Student: The target is the bacterial ribosomal protein S18 acetylase RimI.

Target sequence: MERADAPATANAEDARELCARLSAFNRASSGFNFEDVPVRLVWRDEQGELRGGLLADVCAGWLQVHVLWVDPELRGRGIGQRLLADAEAQARDVGACGVMLDTFDWQAEHFYLRQGYEVFGRLPDCPPGHERIYLRKVLPVL

Starting binder: SLPLVKSLDYSSVEELKAALRKHFAGKKLEFFEDVHDGFKYLIVLVTDAEGEREFYSYETGREDDQ

Predicted starting complex, target first:
Amino acid sequence: MERADAPATANAEDARELCARLSAFNRASSGFNFEDVPVRLVWRDEQGELRGGLLADVCAGWLQVHVLWVDPELRGRGIGQRLLADAEAQARDVGACGVMLDTFDWQAEHFYLRQGYEVFGRLPDCPPGHERIYLRKVLPVL
Amino acid sequence: SLPLVKSLDYSSVEELKAALRKHFAGKKLEFFEDVHDGFKYLIVLVTDAEGEREFYSYETGREDDQ
């Protein structure tokens, strides 16, 4: 019985090719384009200093928020709410039907609940002794 | 580096908006007025030709207790 070669570590070009092959398979199988549409927002004070931001992508009809951060000194001013609302509006404009994200149990669960998000999953011990919380919001057609 | 527009340099919100239109010439501007913790703010959402968006906030005064 011949032994198969051991797998090698992928380089950056291999990683790009793997992503392209999976994307082509997904498009051929489903008819959907799985290209990401980036949503990138920043909030600056009048000195031009970065005080908050949101980084997200729309893929497969859903906005996935990766980063929402507001300088602790400026919390409670509605900055996070306005960043999130603008990201939701941009997602609607490109045809998204929902928003999803995860957060940790020490972060901002209550903020998202106040914005109409609902918990749809929790991963215990991620990290150990804590929870990762998965939230979503349906975006109605306007 | 970005040249600064400072809210203290202008005597009205309308003069501040005019300065911002000059500062961000060629970009789309959307203005919002908010109040938090007794302070008034002018917020501008700036959209460039590529569709990139940035918020800026300017403190414009105090909300009176009236």
């Amino acid at each position: 019985m011949e032994r198969a070669d051991a797998p090698a570590t992928a380089n950056a070009e291999d990683a790009r090719e793997l992503c392209a092959r999976l994307s082509a398979f997904n498009r051929a199988s489903s008819g959907f384009n799985f290209e990401d549409v980036p949503v990138r927002l920043v909030w600056r004070d009048e000195q031009g200093e970065l005080r908050g931001g949101l980084l997200a992508d729309v893929c497969a009809g859903w906005l996935q928020v990766h980063v929402l951060w507001v300088d602790p000194e400026l919390r409670g001013r509605g900055i996070g709410q306005r960043l999130l609302a603008d990201a939701e509006a941009q997602a609607r404009d490109v045809g998204a039907c929902g928003v999803m994200l995860d957060t940790f149990d020490w972060q901002a669960e209550h903020f998202y609940l106040r914005q109409g998000y609902e918990v749809f999953g929790r991963l215990p011990d991620c990290p150990p002794g804590h929870e990762r919380i998965y939230l979503r919001k349906v975006l109605p057609v306007l | 580096s970005l040249p600064l527009v400072k809210s203290l340099d202008y005597s009205s919100v309308e003069e501040l908006k005019a300065a911002l239109r000059k500062h961000f010439a060629g970009k789309k501007l959307e203005f919002f007025e908010d109040v938090h913790d007794g302070f008034k703010y002018l917020i501008v959402l700036v959209t460039d030709a590529e569709g990139e968006r940035e918020f800026y906030s300017y403190e414009t005064g105090r909300e009176d207790d009236q």

Tutor: Every structure and every verdict on binding here is computed, not measured.

Student: The first trial is S57V. Ser57, in the binder's third strand, rests against the target's Trp43, hydrogen-bonds to it, and pairs its backbone with Arg44 and Glu46. How does valine fare?

Tutor: It is predicted to be harmful, so the starting design remains the incumbent. The variant cannot be placed reliably on the target. Losing the hydroxyl and adding a branch may both spoil the fit against Trp43.

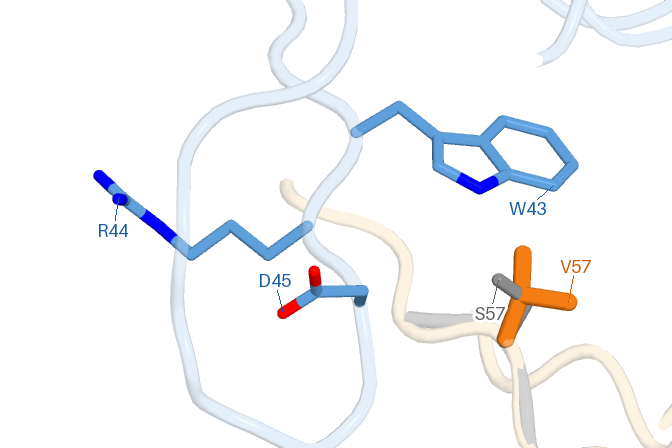
S57V laid onto the incumbent's pose, with the old side chain gray, the new one orange, and target Trp43, Arg44 and Asp45 blue. Throughout, dashed lines are the polar contacts of just the one model drawn; the text counts only contacts that most of the models share.

Student: What about S7A? The binder's loop residue Ser7 hydrogen-bonds to target Glu46 through both backbone and side chain.

Tutor: The prediction hardly moves, and the incumbent keeps serine. Alanine retains only the backbone bond, which suggests that the hydroxyl adds little.

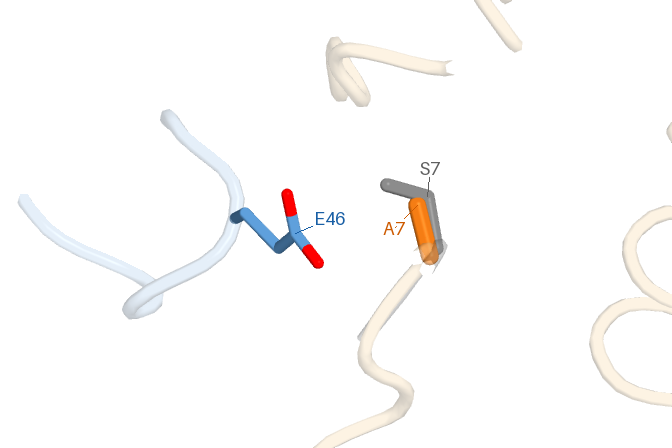
S7A beside target Glu46.

Student: Tyr56, in the binder's third strand, lies against target Arg44. What does Y56W do?

Tutor: It brings a predicted gain and becomes the incumbent. Trp56 keeps the Arg44 contact and also reaches the target's Gly48, so the larger ring probably helps by covering more surface.

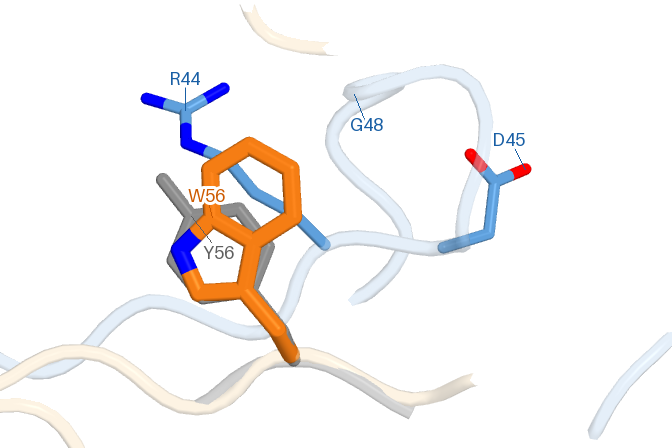
Y56W with target Arg44, Asp45 and Gly48.

Student: P3H changes a binder loop residue that has no lasting contact with the target. What happens?

Tutor: The result is a predicted loss, and proline stays. His3 does form a hydrogen bond to the backbone of target Gln47, so the contacts don't explain the loss. An extra bond need not make a better design.

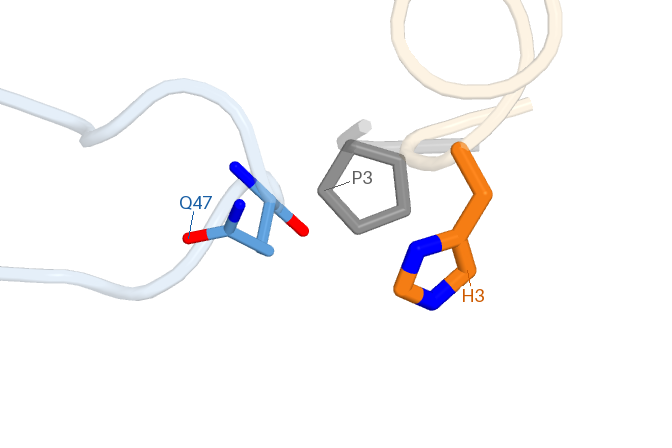
P3H near target Gln47, with the old binder laid onto the new pose.

Student: And P3S, replacing that same proline?

Tutor: Serine is predicted to be helpful and is carried forward. It makes no persistent target contact itself, but the binder's Ser7 regains a side-chain bond to target Glu46 that the Y56W model lacks. A small residue may let the loop settle in a way that proline and histidine don't.

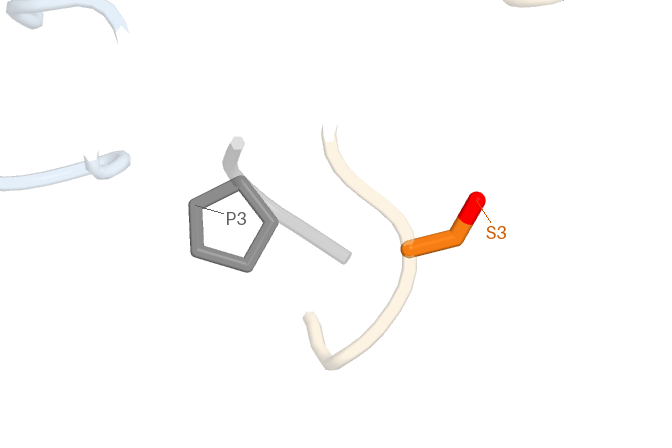
P3S, with the old binder laid onto the new pose and no target residue close enough to draw.

Student: Phe55, in the binder's third strand, pairs its backbone with target Val42 and Arg44 and nestles among Trp43, Arg82, Leu83 and Asp86. How does F55Y compare?

Tutor: It gives a predicted loss and is dropped. Tyr55 keeps those contacts and adds a hydrogen bond to Asp86, but binder Ser57 loses its bond to Trp43, and binder Arg53 shifts from target Gln90 to Leu41. Making room for the hydroxyl seems to disturb the neighbours.

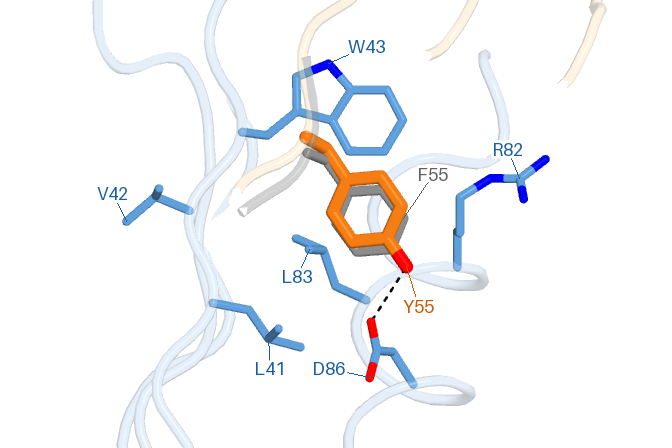
F55Y among target Leu41, Val42, Trp43, Arg82, Leu83 and Asp86.

Student: Further along that binder strand, Glu59 only grazes target Glu46 in the incumbent. What comes of E59Y?

Tutor: This replacement is predicted to be harmful, so glutamate stays. The Tyr59 backbone bonds to Glu46 and binder Glu54 meets target Val42, but binder Ile43 loses contact with target Arg82. That lost packing may outweigh the additions.

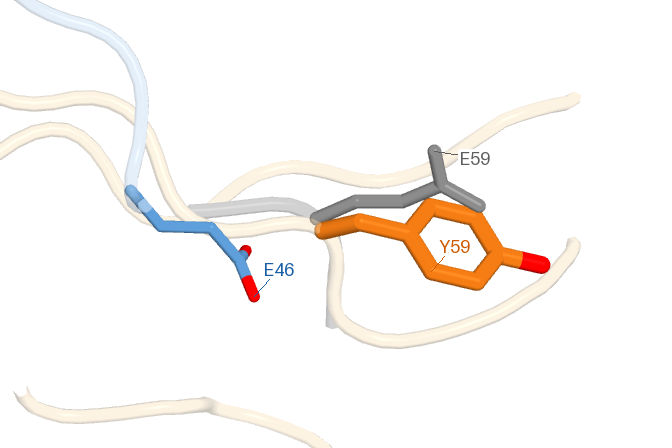
E59Y beside target Glu46.

Student: Leu8 sits in a binder loop, with no consistent hold on the target. What about L8A?

Tutor: A predicted gain makes this the new incumbent. Ala8 has no regular target partner either, so the contacts offer no explanation. The effect might lie within the binder's own loop.

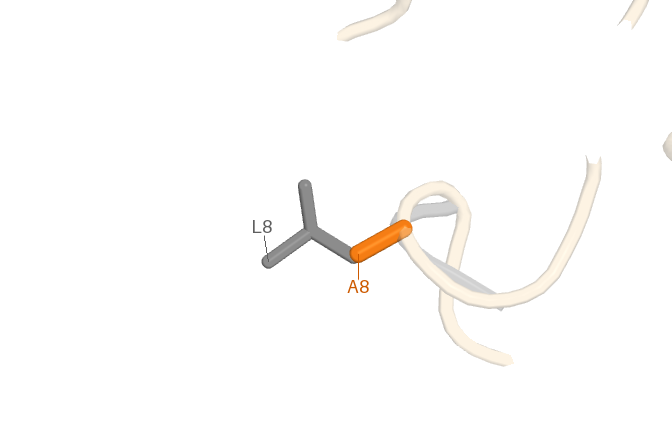
L8A, with no target residue near enough to show.

Student: W56E replaces the binder's tryptophan that lies against target Arg44 and Gly48. How does glutamate do?

Tutor: The predicted loss is large, and Trp56 is retained. No dependable bound arrangement emerges. Although glutamate could in principle pair with arginine, the order of tryptophan, then tyrosine, then glutamate suggests that broad aromatic surface matters more here.

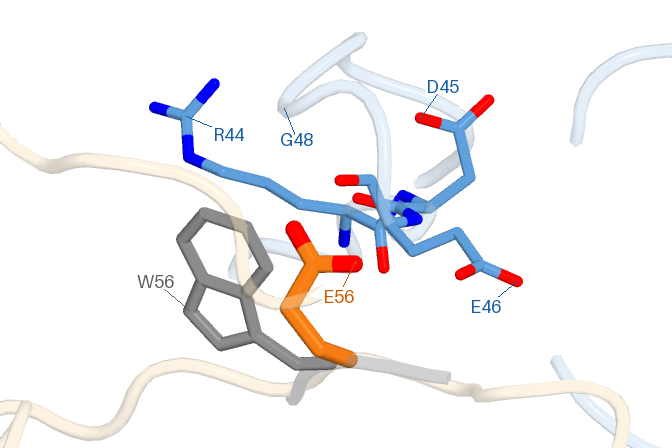
W56E laid onto the incumbent's pose, with target Arg44, Asp45, Glu46 and Gly48.

Student: In the binder's first strand, Phe32 leans on Arg82 of a target helix. What does F32Y change?

Tutor: It is predicted to be harmless but no improvement, so phenylalanine stays. Tyr32 meets Arg82 too, and the ring they share presumably does the work.

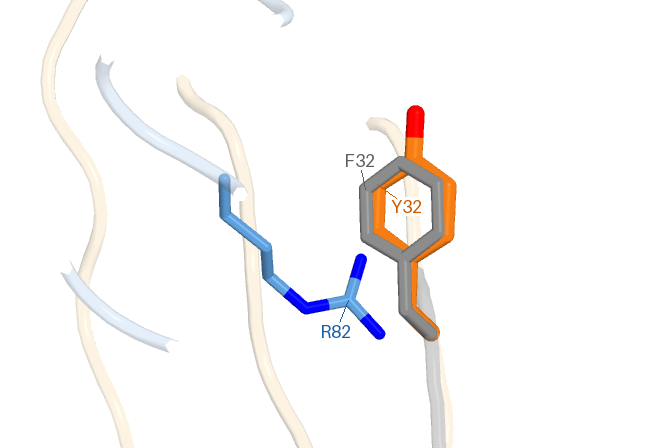
F32Y beside target Arg82.

Student: And F32R, at that same contact with Arg82?

Tutor: That is a predicted loss, leaving the incumbent unchanged. Arg32 scarcely reaches the target's arginine. The replacement removes a flat packing surface and brings two positive charges near each other, and either could contribute.

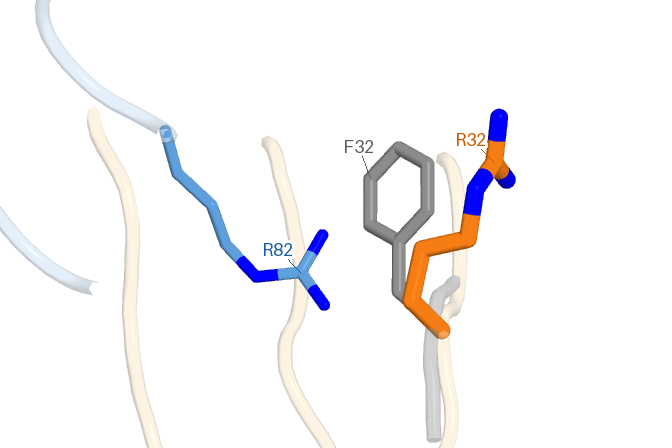
F32R beside target Arg82.

Student: His36, also in the binder's first strand, touches target Arg77 and hydrogen-bonds to the backbone of Gly76. How does H36D turn out?

Tutor: The prediction is about level, and histidine is kept. Asp36 stays against Arg77 and forms a salt bridge with it, while binder Glu54 picks up target Val42. The Gly76 bond is gone, so one polar interaction may simply substitute for another.

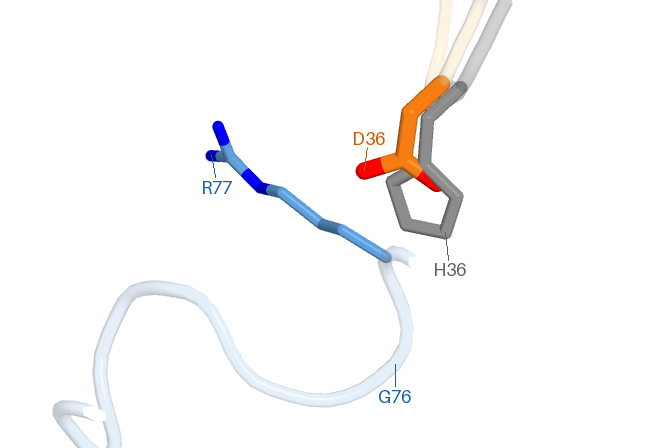
H36D with target Gly76 and Arg77.

Student: Back in the binder's third strand, Tyr58 lies against target Glu46. What follows from Y58T?

Tutor: It is predicted to be very harmful, so tyrosine stays. The variant's position on the target is uncertain. Threonine generally suits strands, but it is probably too short to cover Glu46 as the ring does.

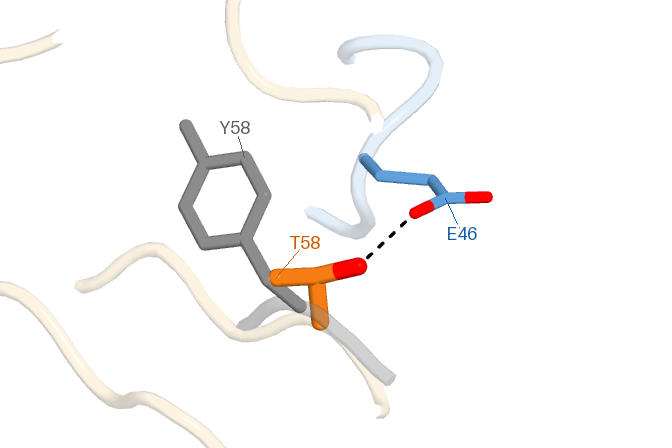
Y58T laid out beside target Glu46.

Student: In the current incumbent, binder Glu59 makes a backbone hydrogen bond to target Glu46. What about E59H?

Tutor: Histidine is predicted to be neutral and is not adopted. The bond persists, as one made by the backbone can. Still, the earlier tyrosine result suggests limits on what this position accommodates, perhaps of size.

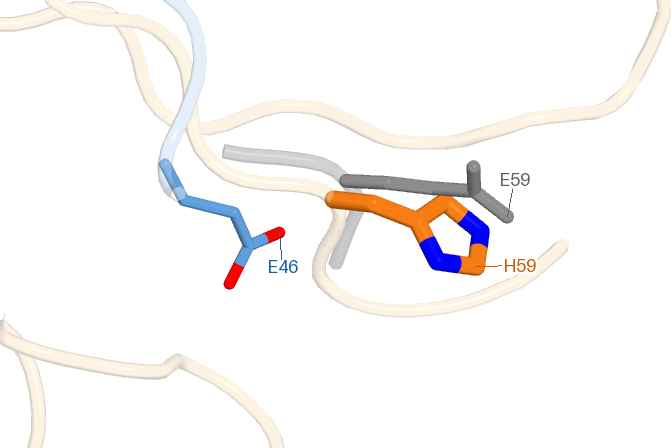
E59H beside target Glu46.

Student: Glu52, in the binder's third strand, forms a salt bridge with target Arg40. How does E52N fare?

Tutor: There is no clear predicted change, and Glu52 remains. Asn52 has no lasting target contact. Elsewhere, binder Glu54 meets target Val42, and binder His36 loses its bond to target Gly76. The bridge appears dispensable, possibly because water competes for those charges.

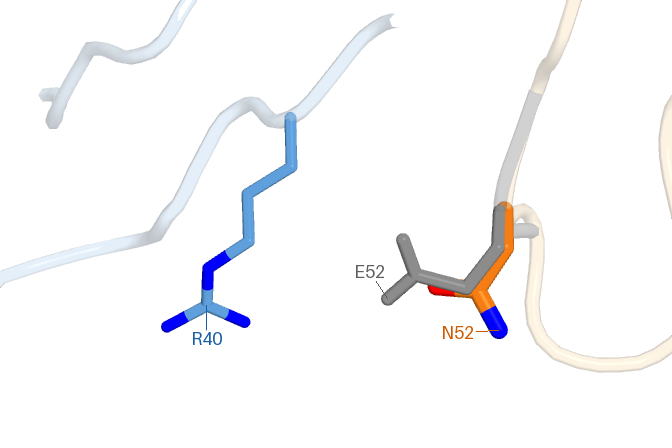
E52N near target Arg40.

Student: Leu45, in the binder's second strand, just brushes target Asp86. What does L45E do?

Tutor: It causes a large predicted loss, and the incumbent stands. Glu45 puts a negative charge close to that of Asp86, making repulsion a likely cause. Removing leucine may also weaken the binder's own packing.

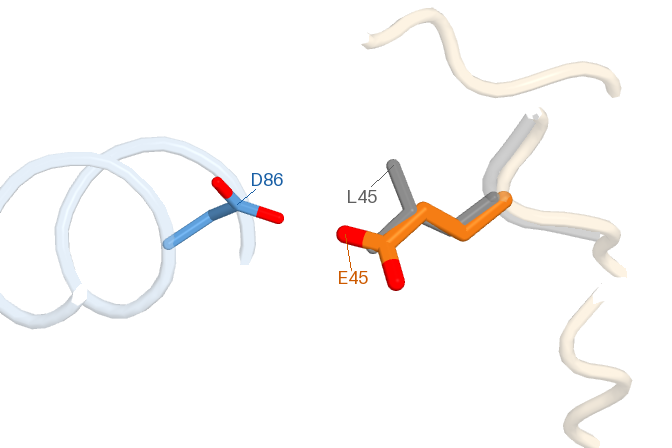
L45E beside target Asp86.

Student: Which design ranks highest overall?

Tutor: The one carrying Y56W, P3S and L8A. Its predicted binding is far better than that of the starting design, and its interface is modelled with confidence.

Final binder: SLSLVKSADYSSVEELKAALRKHFAGKKLEFFEDVHDGFKYLIVLVTDAEGEREFWSYETGREDDQ

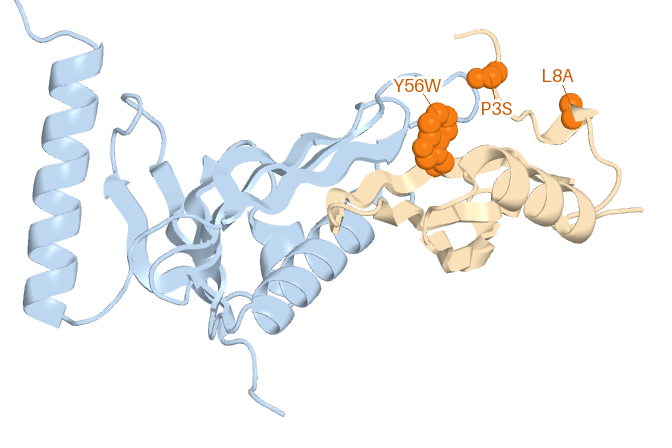
The final complex, with the target pale blue, the binder pale orange, and side chains that differ from the start as orange spheres.

Student: So what does this target want from a binder?

Tutor: The predictions favor a binder strand that pairs its backbone, through positions 55 and 57, with target Val42, Arg44 and Glu46. Along it, they prefer phenylalanine at 55 between the target's Trp43 and helix, a broad aromatic at 56 over Arg44 and Gly48, a small serine at 57 bonding to Trp43, and tyrosine at 58 against Glu46.

Elsewhere on the binder, they favor an aromatic at 32 facing target Arg82, and accept histidine or aspartate at 36 beside target Arg77. Serine at 3 and alanine at 8 are preferred without any steady contact of their own, while 7, 52 and 59 allow some variation.

The changes to avoid, by these predictions, are removing the rings at 32, 56 or 58, adding a hydroxyl at 55, and placing valine at 57, histidine at 3, tyrosine at 59, or a negative charge at 45 next to the target's Asp86.